# Minibinder variants against a Flavobacteriia phosphoribosylglycinamide formyltransferase

The starting design was a 65-residue minibinder that could not be placed reliably on its target, phosphoribosylglycinamide formyltransferase from Flavobacteriia. All structures and binding effects described here were computed, and only experiments could confirm them.

Target sequence: MKIAVFVSGGGTNLQNIIDAVEEGTLPNVEISMVMADRDCYAIERSLDKDIRTYVLDRKTFSEDAEHNLEGEEIDLIVLAGFLTILTPEFTSKWGSKMINIHPALLPKFGGKGMYGAKVHQAVLEAGEKTSGATVHYVTAGVDEGQIICQGTFEIEAGDEVADLQRKVAEVESKIYIQAIKQISEA

Starting design: MRIRTLEEVLEEKRRGIKPYDSGMKEYFERMIKLGIKILNRLPDPENYYMKLSDEGRTIKYERRR

Each mutant was built on and compared with the reference, meaning the best design up to that point.

## 1. Y48V + Y61F

Y48V + Y61F was expected to enhance affinity over the starting design. The binder now took a defined position, with Phe61 on its third strand lying against target Leu47 and Val55 and forming a backbone hydrogen bond to Thr53. Binder Val48, on the second strand, made no lasting target contact. Neither edit could be credited alone, and both entered the reference.

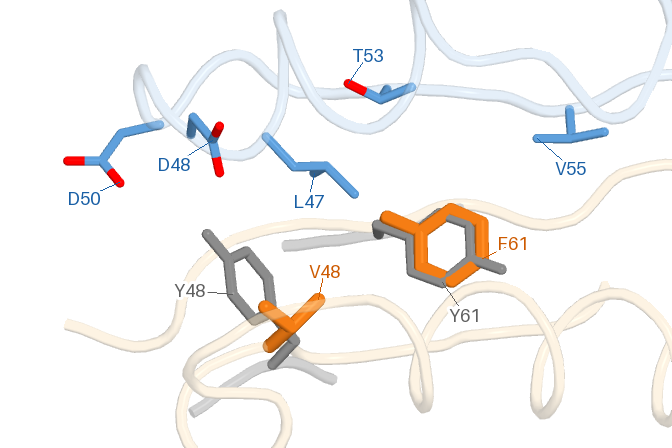
Y48V + Y61F is shown with target Leu47, Asp48, Asp50, Thr53 and Val55, with old side chains gray, new ones orange and target residues blue. Throughout, dashed lines are the polar contacts of just the one model drawn; only those that persist from model to model count as bonds in the text.

## 2. Y27T + F61Y

Predicted affinity rose with Y27T + F61Y, which became the reference. On the binder's second helix, Thr27 only grazed target Asp57, as the tyrosine had. The restored Tyr61 kept the contacts with target Leu47 and Thr53 but not Val55, while binder Met31 gained contact with target Leu56. A smaller residue at 27 may have let the helix settle better, although that edit was not tested alone.

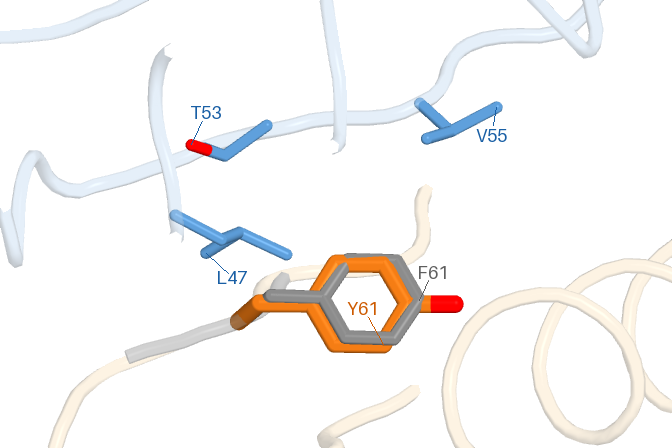
F61Y is shown beside target Leu47, Thr53 and Val55.

## 3. T58K + I59V

With T58K + I59V, computed binding went down, and the reference stood. On the binder's third strand, Thr58 had rested against target Tyr54 and Leu56; lysine lost Tyr54 and hydrogen-bonded to Asn68. Val59 preserved the backbone bond to target Val55 but lacked isoleucine's packing there. Binder Met1 also left target His67. The new polar bond apparently did not make up for the looser fit.

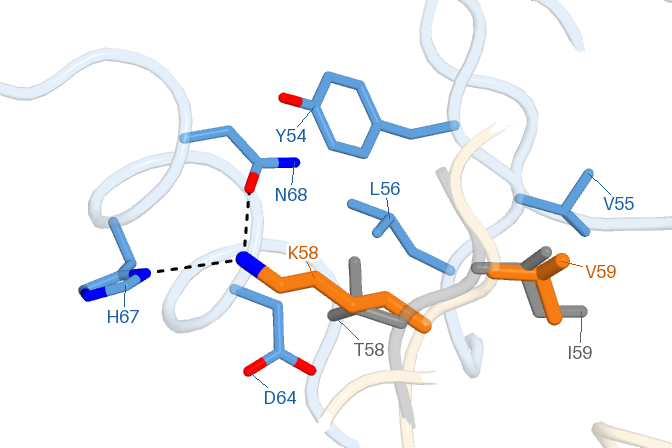
T58K + I59V is shown with target Tyr54, Val55, Leu56, His67 and Asn68.

## 4. Y49E + K51F

Y49E + K51F was predicted to stabilize the complex and was carried forward. Neither second-strand position engaged the target steadily, before or after. However, binder Lys60 no longer sat in a like-charge pairing with target Arg52, so reduced repulsion may have contributed.

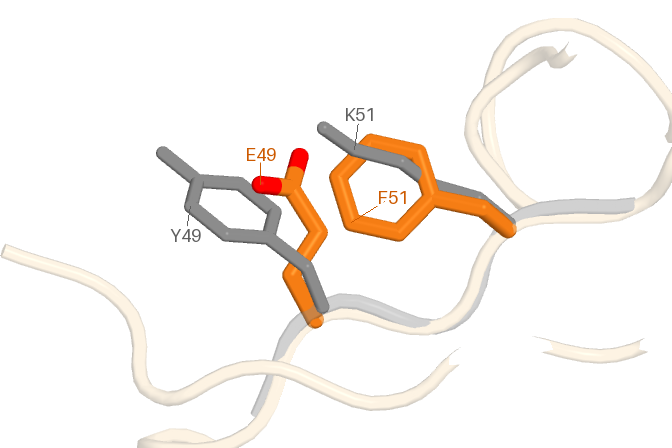
Y49E + K51F is shown with no target residue near enough to draw.

## 5. L34E + Y61F

The modelled interaction got much weaker with L34E + Y61F, and the pair was dropped. Leu34, on the binder's second helix, had leaned on target Asp39; glutamate put a negative charge beside that carboxylate. Salt bridges from binder Lys37 to target Asp39 and from binder Glu62 to target Arg52 disappeared. Phe61 kept tyrosine's contacts and added target Val55, which made repulsion at position 34 the likelier cause.

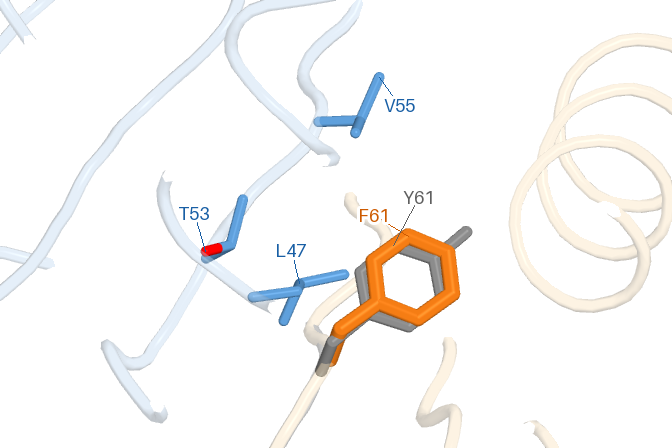
Y61F is shown with target Leu47, Thr53 and Val55.

## 6. E62Y + R63H

Predicted affinity fell sharply for E62Y + R63H, leaving the reference unchanged. On the binder's third strand, Glu62 had formed a salt bridge with target Arg52, and Arg63 with target Asp50. Tyr62 found no steady partner. His63 still touched target Asp50 and hydrogen-bonded to it and to the Leu47 backbone, but without the salt bridge. Binder Ile38 also lost contact with target Asp39. Largely neutral side chains seemed poor substitutes for complementary charges here.

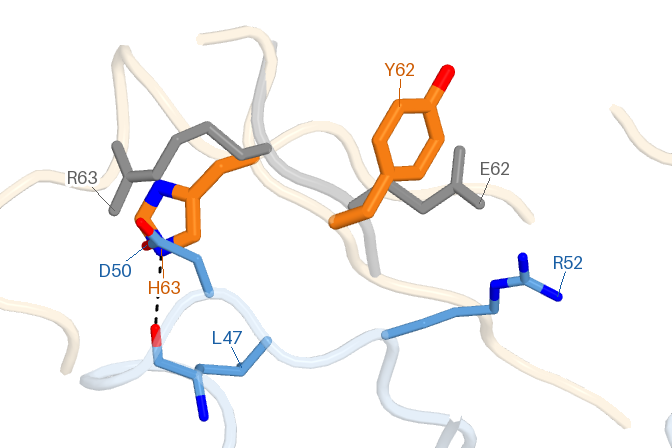
E62Y + R63H is shown near target Leu47, Asp50 and Arg52.

## 7. K37Y + Y61Q

K37Y + Y61Q was expected to reduce affinity greatly and was not kept. In the reference, binder Lys37 paired with target Asp39, while Tyr61 covered target Leu47 and bonded to the Thr53 backbone. The mutant could not be positioned with confidence, so its contacts were unknown. Losing the helix charge, the strand's aromatic ring or both could have been responsible.

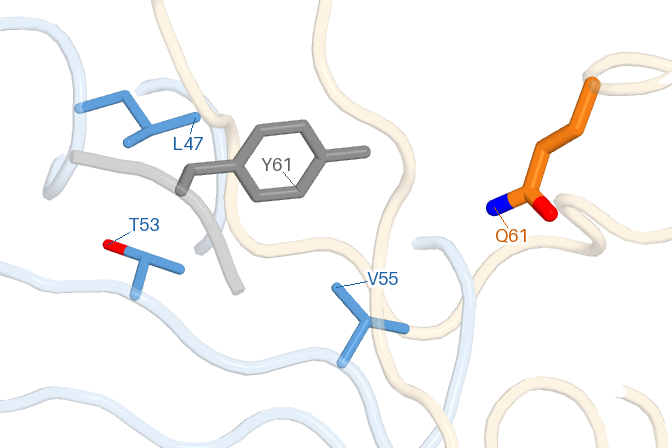
Y61Q is shown laid onto the earlier design's pose, beside target Leu47, Thr53 and Val55.

## 8. I3M

Computed binding went up with I3M, which joined the reference. Neither isoleucine nor methionine at this position on the binder's first strand touched the target consistently, so the contacts did not explain the gain.

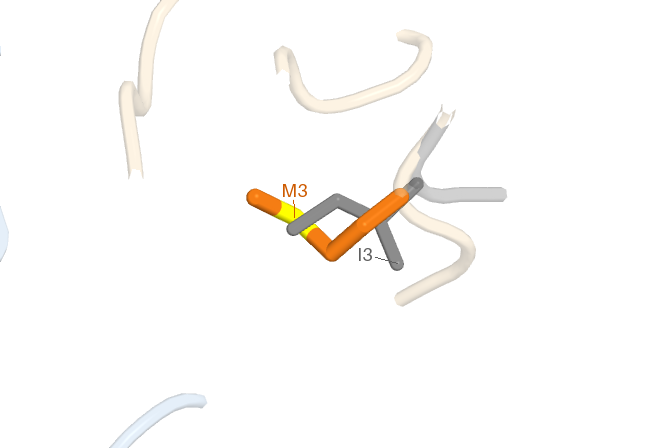
I3M is shown with no target residue within drawing range.

## 9. I32L

I32L made the modelled interaction stronger and was also retained. This residue on the binder's second helix had no persistent target contact in either form. Leucine generally suits helices better than the beta-branched isoleucine, so it may have steadied the helix.

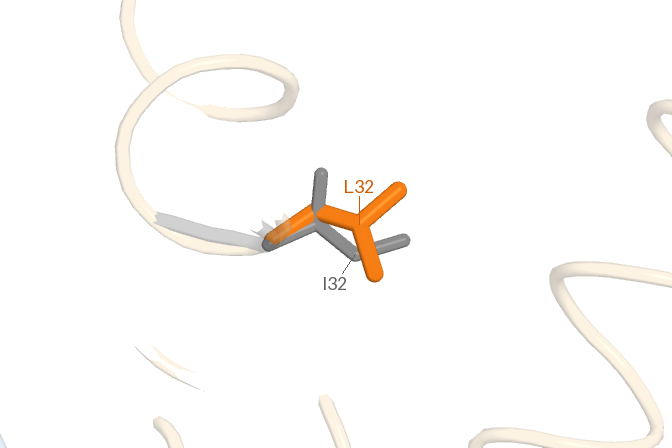
I32L is shown without target residues, none being close enough.

## 10. M31F + R63K

M31F + R63K left predicted affinity about the same, and the reference stayed. Binder Phe31 lay against target Leu56 and Asp57, as methionine had. Lys63 kept the salt bridge to target Asp50 but lost arginine's hydrogen bond to the Leu47 backbone, and binder Arg41 stopped packing against target Glu44. Positive charge at 63 therefore appeared to matter more than that hydrogen bond.

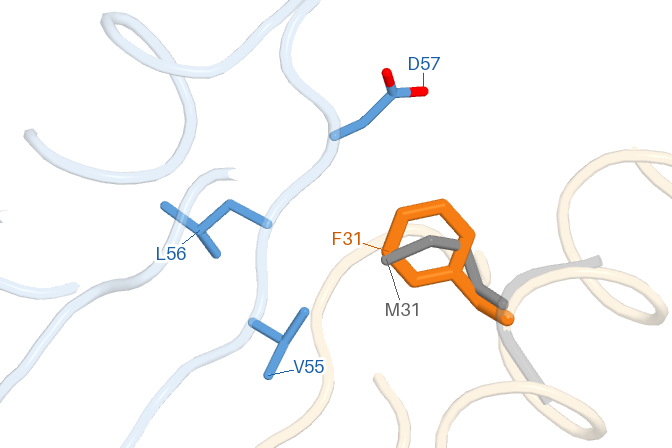
M31F is shown against target Val55, Leu56 and Asp57.

## 11. I38H + R41N

I38H + R41N was predicted to destabilize the complex and was set aside. On the binder's second helix, Ile38 had contacted target Asp39 and Ile43, while Arg41 formed salt bridges to Asp39 and Glu44. His38 touched target Ile43 and Glu44 and hydrogen-bonded to both acids, and Asn41 hydrogen-bonded to Glu44. These neutral bonds probably served the acidic patch less well than arginine's charge.

The third strand's contacts also shifted. Binder Tyr61 gained packing with target Thr53, but Thr58 lost target Tyr54 and Arg63 lost its bond to the target's Leu47 backbone.

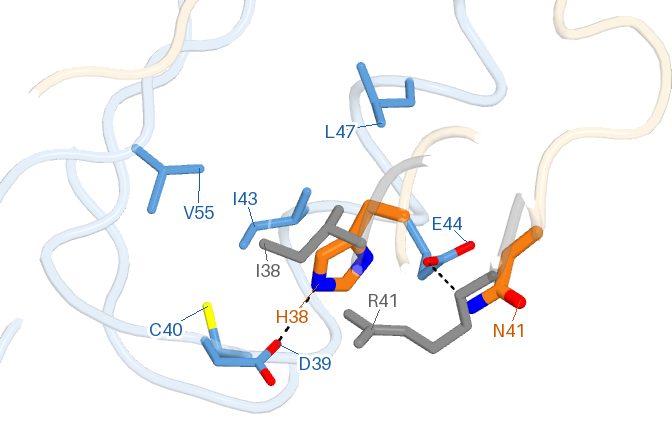
I38H + R41N is shown with target residues including Asp39, Ile43 and Glu44.

## 12. M31F

With M31F alone, computed binding was essentially unchanged, and the edit was not adopted. The ring again took over methionine's contacts with target Leu56 and Asp57, and binder Arg41 again lost its packing against target Glu44. Either large hydrophobic side chain seemed adequate at 31.

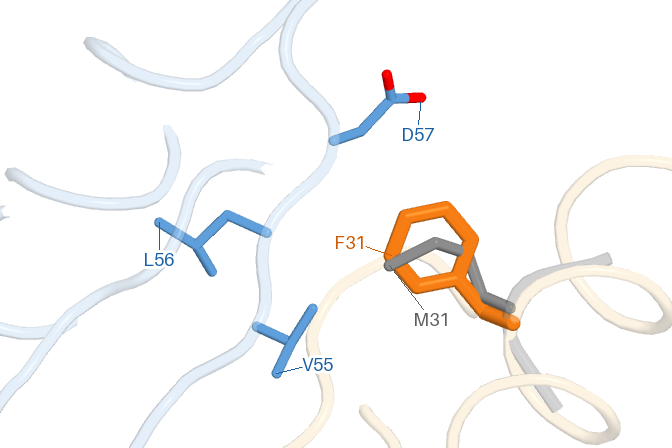
M31F is shown beside target Val55, Leu56 and Asp57.

## 13. E12M + D21K

E12M + D21K was expected to enhance affinity and became the reference. Binder positions 12, in the first helix, and 21, in a loop, had no stable target contact before or after. Binder Arg57 lost a salt bridge to target Glu63, and binder Glu55 came near the like-charged target Asp64, neither of which explained a gain. A more positive binder may have suited this acid-rich site.

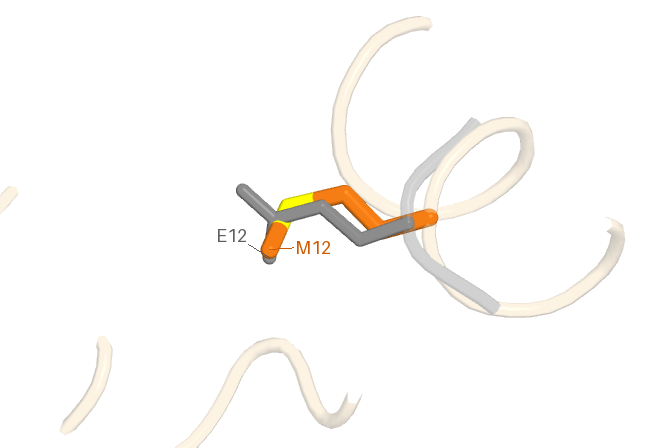
E12M is shown with no target residue close enough to include.

## 14. Y61F

The modelled interaction held about steady with Y61F alone, so the reference kept tyrosine. Both rings now lay against target Leu47 and Val55, with the backbone bond to Thr53 intact. Binder Met31 lost contact with target Asp57, and binder Glu62 lost its salt bridge to target Arg52, at no clear net cost. The hydroxyl appeared dispensable.

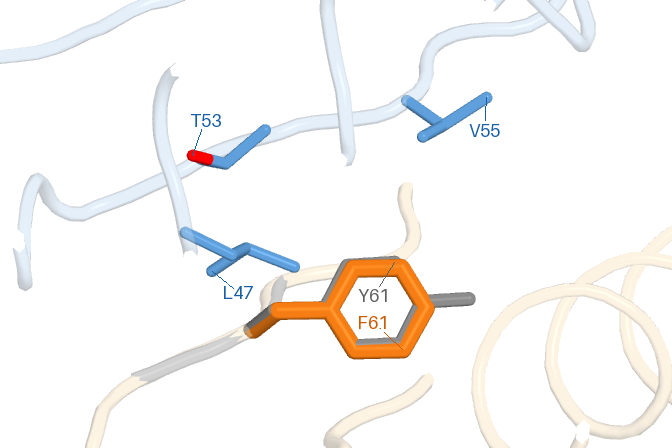
Y61F is shown next to target Leu47, Thr53 and Val55.

## 15. R57P

Predicted affinity fell with R57P, which was not kept. From the loop before the binder's third strand, Arg57 had formed a backbone hydrogen bond with target Asp57, a hydrogen bond to Thr60 and a salt bridge to Asp64. Proline, which has neither a backbone NH nor a charge, merely rested against target Asp57. These losses probably outweighed relief of the repulsion between binder Glu55 and target Asp64.

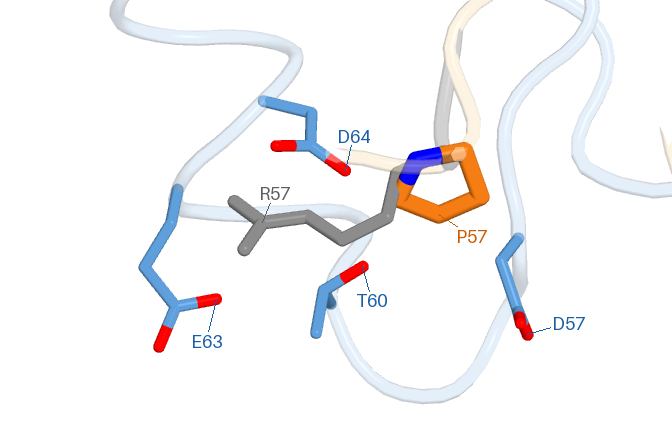
R57P is shown with target Asp57, Thr60, Glu63 and Asp64.

## The final design

Mutant 13 was the best overall, with a confidently modelled interface and predicted binding far above the start. It carried I3M + E12M + D21K + Y27T + I32L + Y48V + Y49E + K51F. None of these residues was a main interface contact, suggesting that their benefit was indirect.

Final design: MRMRTLEEVLEMKRRGIKPYKSGMKETFERMLKLGIKILNRLPDPENVEMFLSDEGRTIKYERRR

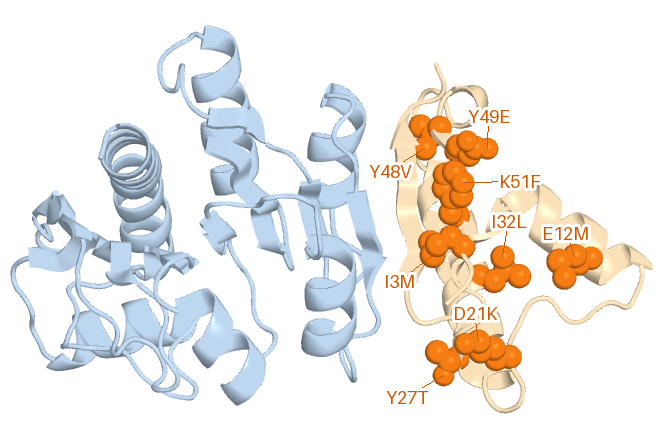
The final complex is shown with the target pale blue, the binder pale orange and side chains that differ from the start as orange spheres.

## What this target wants from a binder

The predictions favored a binder strand paired with the target's own, through backbone bonds from binder positions 59 and 61 to target Val55 and Thr53. Thr58 and Ile59 supplied packing, and either tyrosine or phenylalanine at 61 covered target Leu47. Complementary charges flanked this core: binder Arg57 for target Asp64, Glu62 for target Arg52, and arginine or lysine at 63 for target Asp50.

On the binder's second helix, the models favored methionine or phenylalanine at 31 against target Leu56, aliphatic residues at 34 and 38, and Arg41 facing target Asp39 and Glu44.

The predictions disfavored proline at binder position 57. With less certainty, because the edits came in pairs, they also argued against an acid at 34, lysine at 58 with valine at 59, loss of the ring at 61, and neutral replacements for the charged residues at 37, 41, 62 and 63.